# Nanobody variants against Immunity protein 51

The surface covered by the binder on Immunity protein 51, from Actinomycetes, comprised a set of strands, neighbouring loops and a helical patch. The binder was a 125-residue nanobody (VHH). All structures and outcomes were computed predictions, and none was checked experimentally.

Target sequence: MTIKLHDFDGEHSLTLDVGGLAADAAVVDAEHEPNGYFWEGLVRFAWPDIAERLDFDSEAGMFCAVGSPSDLALLKTAVESVITSPEAVRDIIARAETSGFEFDD

Starting binder sequence: EVQLVESGGGLVQPGGSLRLSCAASGFRFYIQAMYWVRQAPGKGLEWVSEIRGKNGETKYPQSVRGRFTISRDNAKNTLYLQMNSLRPEDTAVYYCAKNDSSKRRSHVTIDDLVRGQGTLVTVSS

Predicted structure:
Amino acid sequence: MTIKLHDFDGEHSLTLDVGGLAADAAVVDAEHEPNGYFWEGLVRFAWPDIAERLDFDSEAGMFCAVGSPSDLALLKTAVESVITSPEAVRDIIARAETSGFEFDD
Amino acid sequence: EVQLVESGGGLVQPGGSLRLSCAASGFRFYIQAMYWVRQAPGKGLEWVSEIRGKNGETKYPQSVRGRFTISRDNAKNTLYLQMNSLRPEDTAVYYCAKNDSSKRRSHVTIDDLVRGQGTLVTVSS
Repeated sequence: MTIKLHDFDGEHSLTLDVGGLAADAAVVDAEHEPNGYFWEGLVRFAWPDIAERLDFDSEAGMFCAVGSPSDLALLKTAVESVITSPEAVRDIIARAETSGFEFDD
Repeated sequence: EVQLVESGGGLVQPGGSLRLSCAASGFRFYIQAMYWVRQAPGKGLEWVSEIRGKNGETKYPQSVRGRFTISRDNAKNTLYLQMNSLRPEDTAVYYCAKNDSSKRRSHVTIDDLVRGQGTLVTVSS
């Protein structure tokens, strides 16, 4: 699967390989790059309380968040719901842009 | 502070082998994609290999495919390049590298890489 949870020497992380996602077309249509930095921004906007407890370590080809197992489990569910739904991504982007949120893609 | 320290270069005859190592610190090595790049005398930088942190997938240009093998030991924060069947055209300074995510580019580009100081490989009779 695209989203993976890791436990490396007691440090827990979640990674998402970007590219080839069902939602990518919606991101491109909204004039954003569907890269790891875009997904950081989307998570910060849509789930700010979880995002505040995470340490992001993304790169262009991979979204990466580090945090507690319980926060990462919540994040995984949230991100899975969005990457499989172009409609959900379009709605979140529209709300973010209306509110003046700037993606860092 | 990111530090990348290459070692293992030297003089070798054509057809020989060398193994390069890179000690990494200052970042989450196990997550990061890592690269070897090289610069032959009078030439620009060129890609040699890539290895992804999460699944260990590797990529090689055709010039080295089948001869070079990139690997990593995430527990030791160490990147390796096994070079076999070396040719004179492999003579170069070899660099261990990672993407500079502070630039936030949509694609990894060779000019944006954070590199070590390099290790010289000379392939000559």

Residues were numbered sequentially along each chain, not by an antibody convention. Each trial altered the best design so far, the incumbent, and was compared with it.

Trial 1. After Y30K, in CDR1, the predicted interface was about as stable as before. Neither the starting tyrosine design nor the lysine variant could be placed reliably on the target, so there were no contacts to interpret. The starting design remained the incumbent.

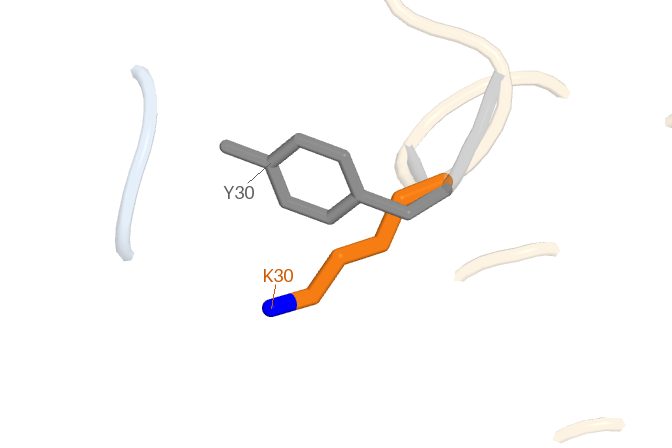
Y30K, with the earlier binder overlaid on the new pose, the old side chain gray and the new one orange; target residues, blue in close-ups, were too distant to draw. These views use one predicted model apiece and draw its polar contacts as dashes; the text follows the consensus of the predictions, so the two can differ.

Trial 2. N99E, in CDR3, improved predicted affinity and was carried forward. The binder now took a defined position, with E99 hydrogen bonding to target Y37 and the A60 backbone and resting against E59 and A60. Glutamate's extra reach and hydrogen bond acceptors probably outweighed repulsion from the nearby target E59.

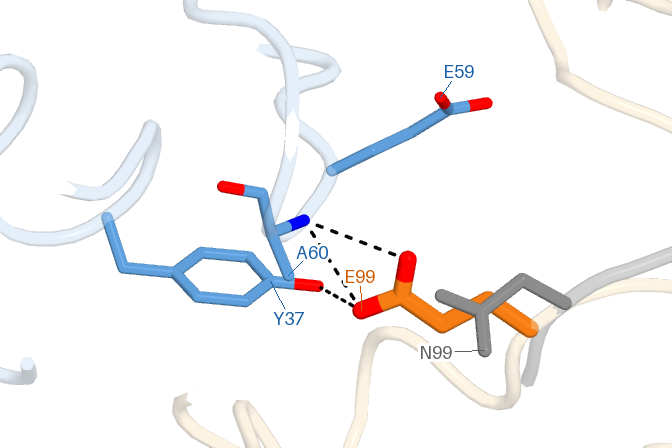
N99E with target Y37, E59 and A60.

Trial 3. Under Y30F, the modelled interface became weaker, and the change was dropped. Binder Y30 had lain against target F8 and hydrogen bonded to E11. Phenylalanine contacted H6 and F8 but lacked the hydroxyl for that bond. Binder Q32 also lost its hold on target D57 and E59, and new contacts from binder I31 and R52 apparently did not compensate.

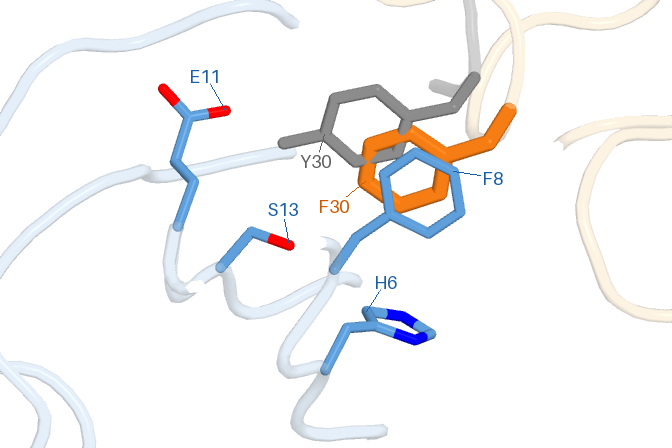
Y30F with target H6, F8, E11 and S13.

Trial 4. After R28H in CDR1 and S101I in CDR3, the predicted interface was far less stable, and both were discarded. Binder R28 had formed salt bridges with target E11, D55 and D57, whereas S101 only grazed Y37 and S58. The variant had no reliable placement. A shorter, mostly neutral histidine probably suited that acidic cluster poorly, although neither change was isolated.

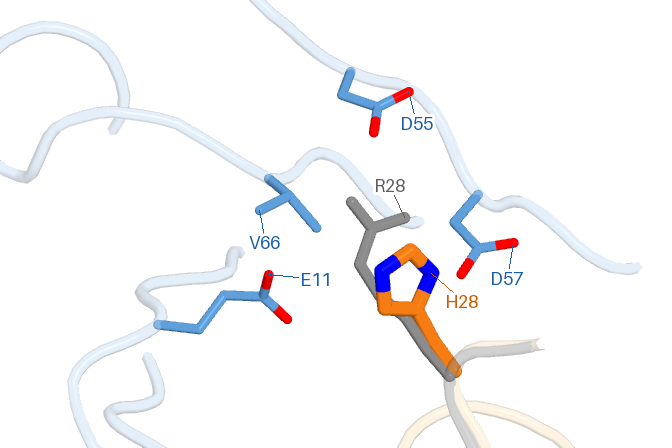
R28H, overlaid on the earlier design's pose, with target E11, D55, D57 and V66.

Trial 5. S101K improved predicted affinity and entered the incumbent. Where serine had scarcely reached the target, lysine formed a salt bridge with D57, hydrogen bonded to the D57 and S58 backbone, and lay along E59. A long, positive side chain seemed to suit this acidic loop, even though binder Q32 gave up its hydrogen bond to target D57.

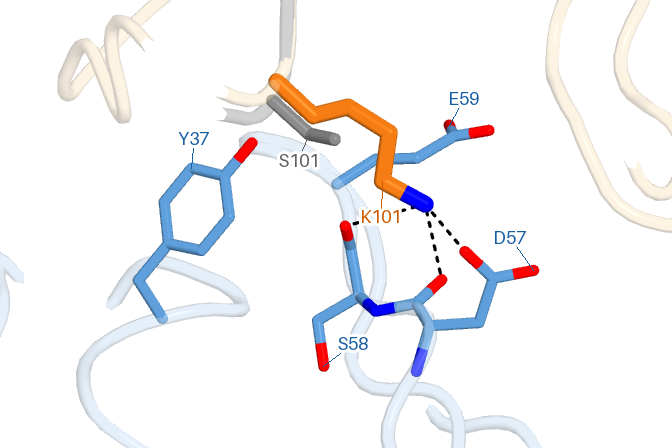
S101K with target Y37, D57, S58 and E59.

Trial 6. Under Q32R, in CDR1, the modelled interface became neither stronger nor weaker, and glutamine was retained. Glutamine had rested against target E59; arginine made salt bridges with D57 and E59 and bonded to the D57 backbone. Binder Y30 and I31 also gained contacts, but K101 lost its own bond to that backbone, suggesting competition between the positive side chains.

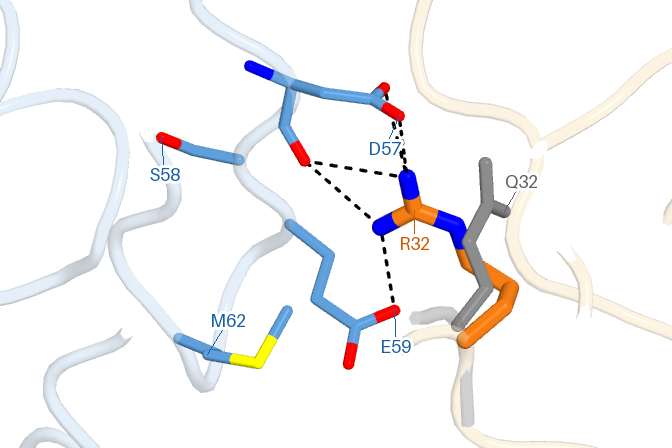
Q32R with target D57, S58, E59 and M62.

Trial 7. After Y30G and E99D, the predicted interface was far less stable, and the incumbent stood. No dependable binding position remained. Glycine removed the side chain that had met target F8 and E11, while aspartate kept the charge but shortened the reach toward target Y37 and A60. Either change, or both, could have been responsible.

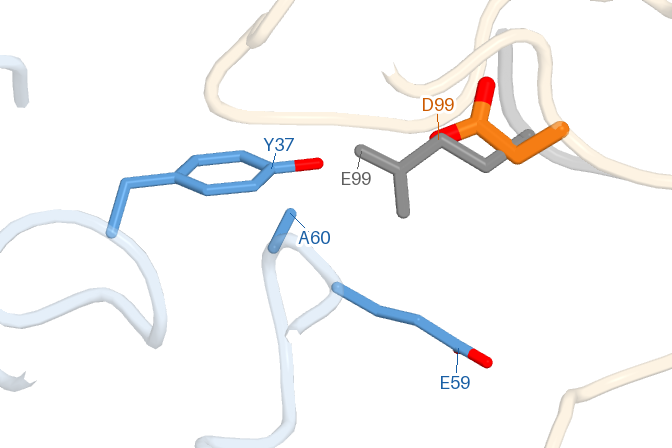
E99D with target Y37, E59 and A60.

Trial 8. R52Y and K54R, in CDR2, improved predicted affinity, and both were kept. Binder R52 had formed a salt bridge with target D17 and bonded to the G61 backbone; tyrosine made no persistent contact. Position 54 left target H6, took over the D17 salt bridge and lay against T15 and M62. Binder Y30 gained a hydrogen bond to target S13, and binder I31 settled against target H6 and T15. Together, the changes may have seated CDR1 better on the strands.

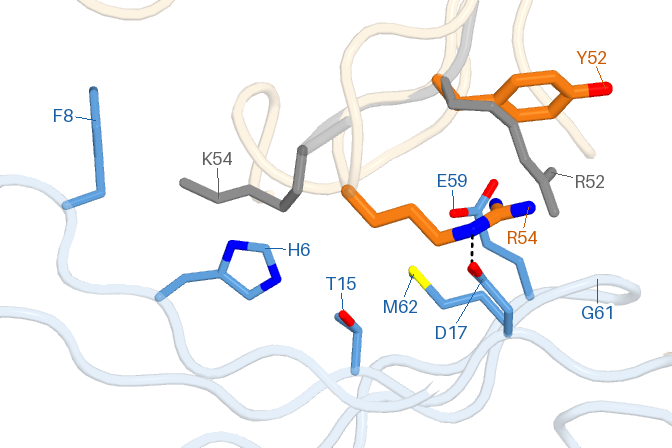
R52Y and K54R with target H6, T15, D17, G61 and M62.

Trial 9. Under R28K, the modelled interface became weaker, so arginine stayed. Lysine preserved the salt bridge with target E11 and contact with V66 but lost the bridges to D55 and D57. Positive charge alone appeared insufficient: arginine's broad guanidinium group could span acidic side chains that lysine's compact tip did not.

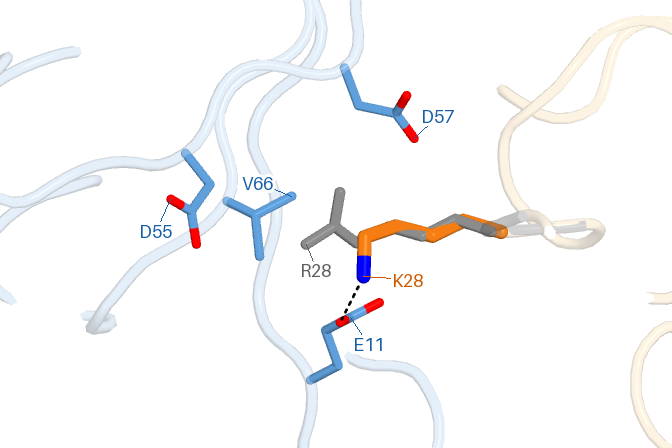
R28K with target E11, D55, D57 and V66.

Trial 10. After R28N and R54K, the predicted interface was far less stable, and neither was kept. The variant could not be positioned with confidence. Asparagine lacked the length and charge that had engaged target E11, D55 and D57, and lysine replaced the arginine paired with target D17. Their separate costs were unresolved.

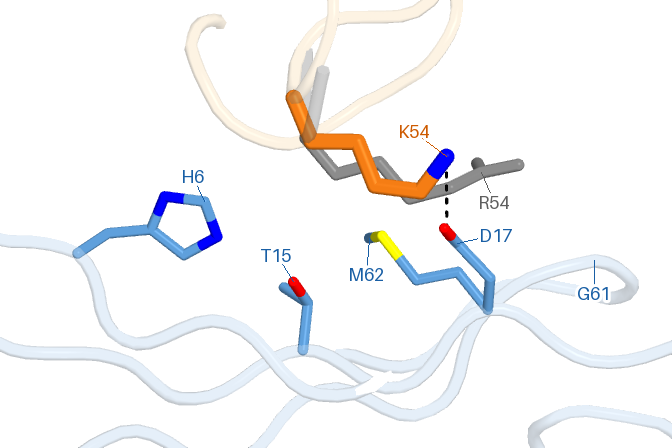
R54K with target H6, T15, D17, G61 and M62.

Trial 11. E99Y and R104Y, in CDR3, severely compromised predicted affinity and were discarded. Binder Y99 only brushed target E59, without glutamate's bonds to Y37 and A60. Binder R104 had formed salt bridges with target E40 and D104, whereas its replacement merely skimmed Y37. CDR1 also lost contacts with the strands. The aromatic rings, tested together, seemed poor substitutes for these charged groups.

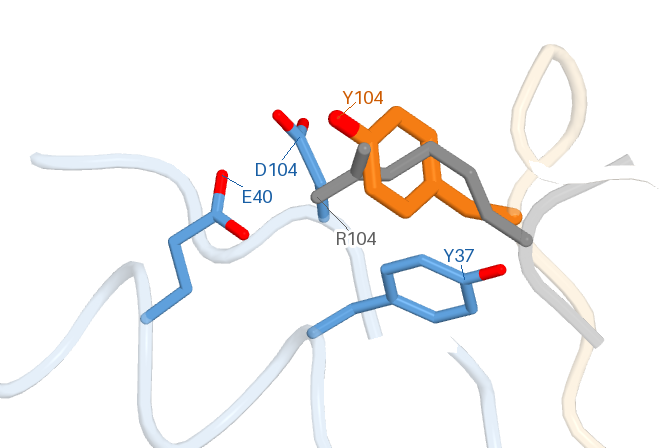
R104Y with target Y37, E40 and D104.

Trial 12. Under R28Y and R105L, the modelled interface became weaker, and the incumbent was retained. Tyrosine covered target E11, D55, D57 and V66 and made hydrogen bonds there, but no salt bridges; binder Y30 also lost its bond to target E11. CDR3 position 105 made only glancing contact with either side chain, so the lost charge at 28 was the likelier, though unproven, cause.

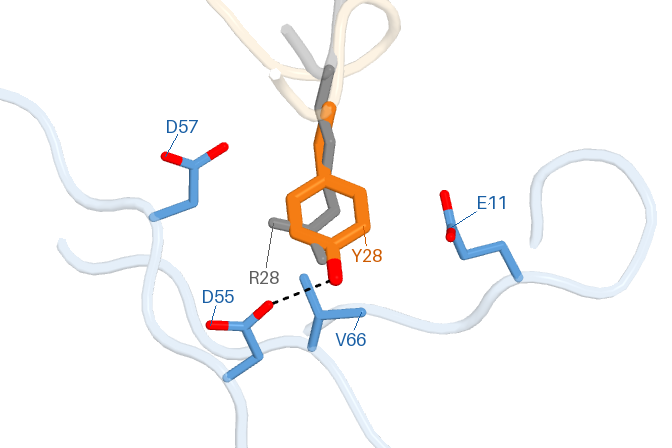
R28Y with target E11, D55, D57 and V66.

Trial 13. After R54K and R104S, the predicted interface was far less stable, and both were dropped. Lysine lay against target H6 instead of pairing with D17, while serine fell short of target E40 and D104. Binder Y30 and I31 lost their contacts with target S13, H6 and T15. Loosening CDR2 and CDR3 together may have explained the size of the decline.

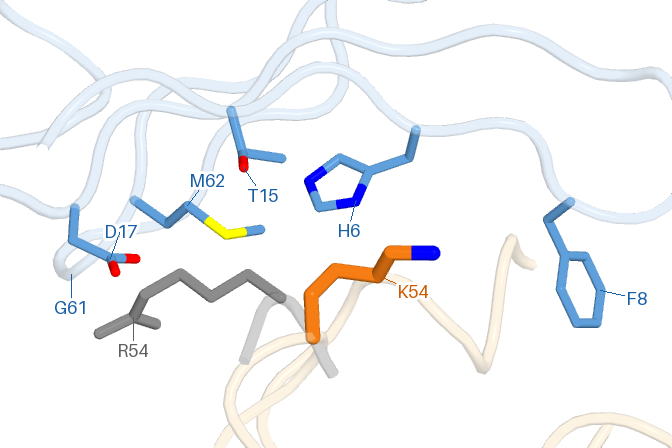
R54K with target H6, F8, T15, D17, G61 and M62.

Trial 14. R28K and A33R, in CDR1, severely compromised predicted affinity and were not carried forward. The backbone of binder A33 had hydrogen bonded to target E59, but the variant had no trustworthy placement. Because R28K alone had done less harm, the bulky arginine at 33 probably added to the loss, perhaps through crowding.

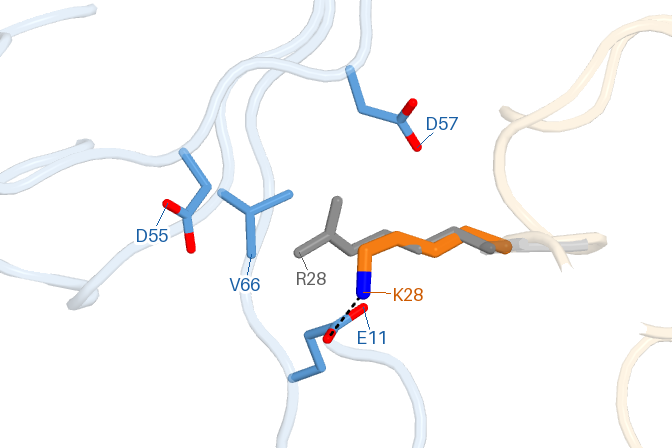
R28K with target E11, D55, D57 and V66.

Trial 15. Under A33N and R54S, the modelled interface became stronger, and this variant became the incumbent. Asparagine both hydrogen bonded to and rested against target E59, where alanine had offered only a backbone bond. Serine exchanged the salt bridge with target D17 for a hydrogen bond, and its backbone bonded to K4. Binder S106 gained bonds to target N35 and D105, while binder R104 lost its bond to the target D104 backbone. Compact polar residues appeared to fit, but neither change could be credited alone.

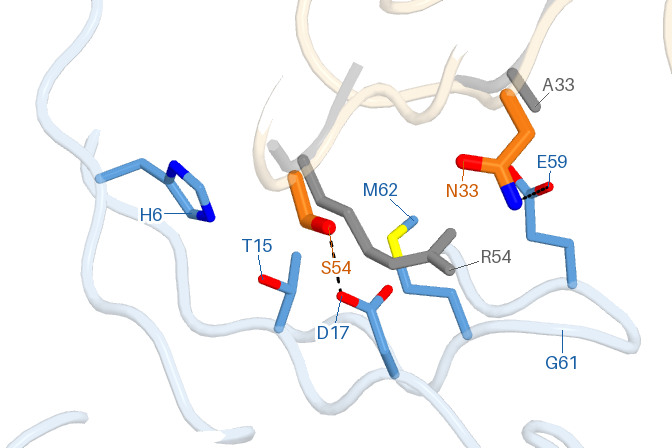
A33N and R54S with target H6, T15, D17, E59, G61 and M62.

Trial 16. After Y30L and E99K, the predicted interface was far less stable, and both were rejected. No clear binding position emerged. Leucine could not reproduce tyrosine's hydrogen bonds to target E11 and S13, and lysine could not accept hydrogen bonds as glutamate could near target Y37 and A60. Any attraction to target E59 was apparently insufficient to rescue the pair.

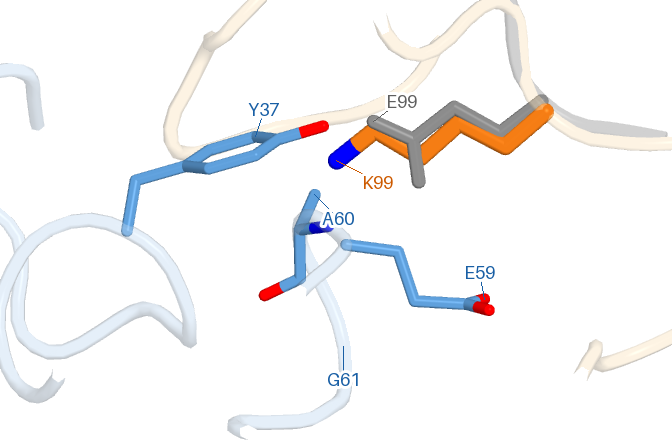
E99K, overlaid on the earlier design's pose, with target Y37, E59, A60 and G61.

Trial 17. R104M compromised predicted affinity, so arginine was retained. Methionine still lay against target Y37 and D104 but could not form the salt bridges with E40 and D104. This isolated change suggested that arginine's charged tip contributed beyond the packing of a long side chain.

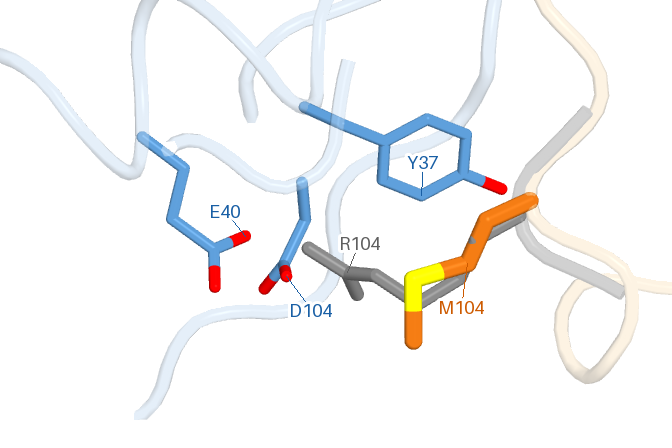
R104M with target Y37, E40 and D104.

Trial 18. Under N33H and S54L, the modelled interface became weaker, and neither was kept. Histidine contacted target M62 and bonded to E59 only through its own backbone. Leucine traded the bonds to target K4 and D17 for contact with H6 and T15, which binder I31 lost, and binder Y30 no longer bonded to target S13. The larger side chains may jointly have shifted CDR1.

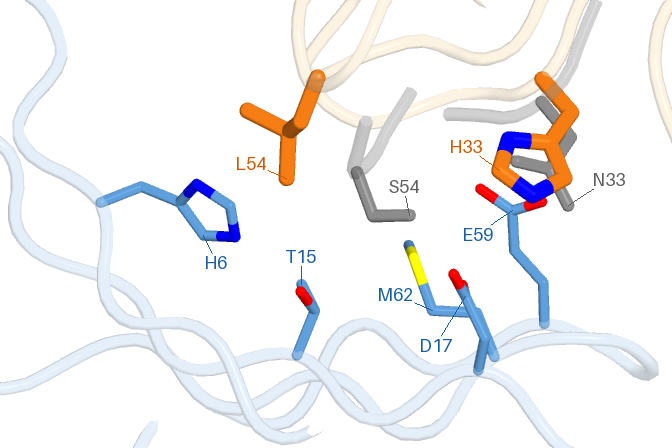
N33H and S54L with target H6, T15, D17, E59 and M62.

The best design overall came from trial 15 and carried A33N, R52Y, K54S, N99E and S101K relative to the start. It ranked far above the start and had a confidently predicted interface.

Final binder sequence: EVQLVESGGGLVQPGGSLRLSCAASGFRFYIQNMYWVRQAPGKGLEWVSEIYGSNGETKYPQSVRGRFTISRDNAKNTLYLQMNSLRPEDTAVYYCAKEDKSKRRSHVTIDDLVRGQGTLVTVSS

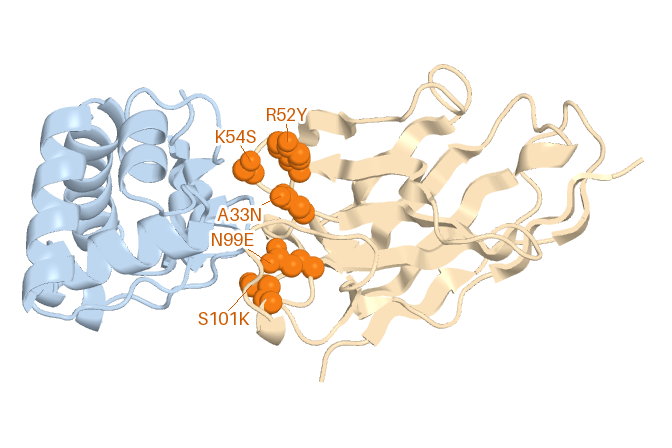
The whole final complex, with the target pale blue, the binder pale orange and side chains differing from the start as orange spheres.

The predictions favored long, positive binder side chains at the target's acidic patches: R28 against E11, D55 and D57, K101 against D57, and R104 against E40 and D104. On the strands, they favored binder Y30, with its ring on target F8 and its hydroxyl toward E11 and S13, beside the hydrophobic binder I31 on target H6, T15, M62 and C64. Elsewhere they favored hydrogen bonding, from binder E99 to target Y37 and A60 and from the compact binder pair N33 and S54 to target E59, D17 and K4.

The predictions disfavored replacing arginine at 28, even with lysine, or removing the charge at 104 or the hydroxyl at 30. Paired changes argued, less directly, against replacing E99 or placing bulky residues at 33 and leucine at 54. Extra positive charge at 32 brought no predicted gain, so on this acidic surface the placement of a charge appeared to matter more than the total.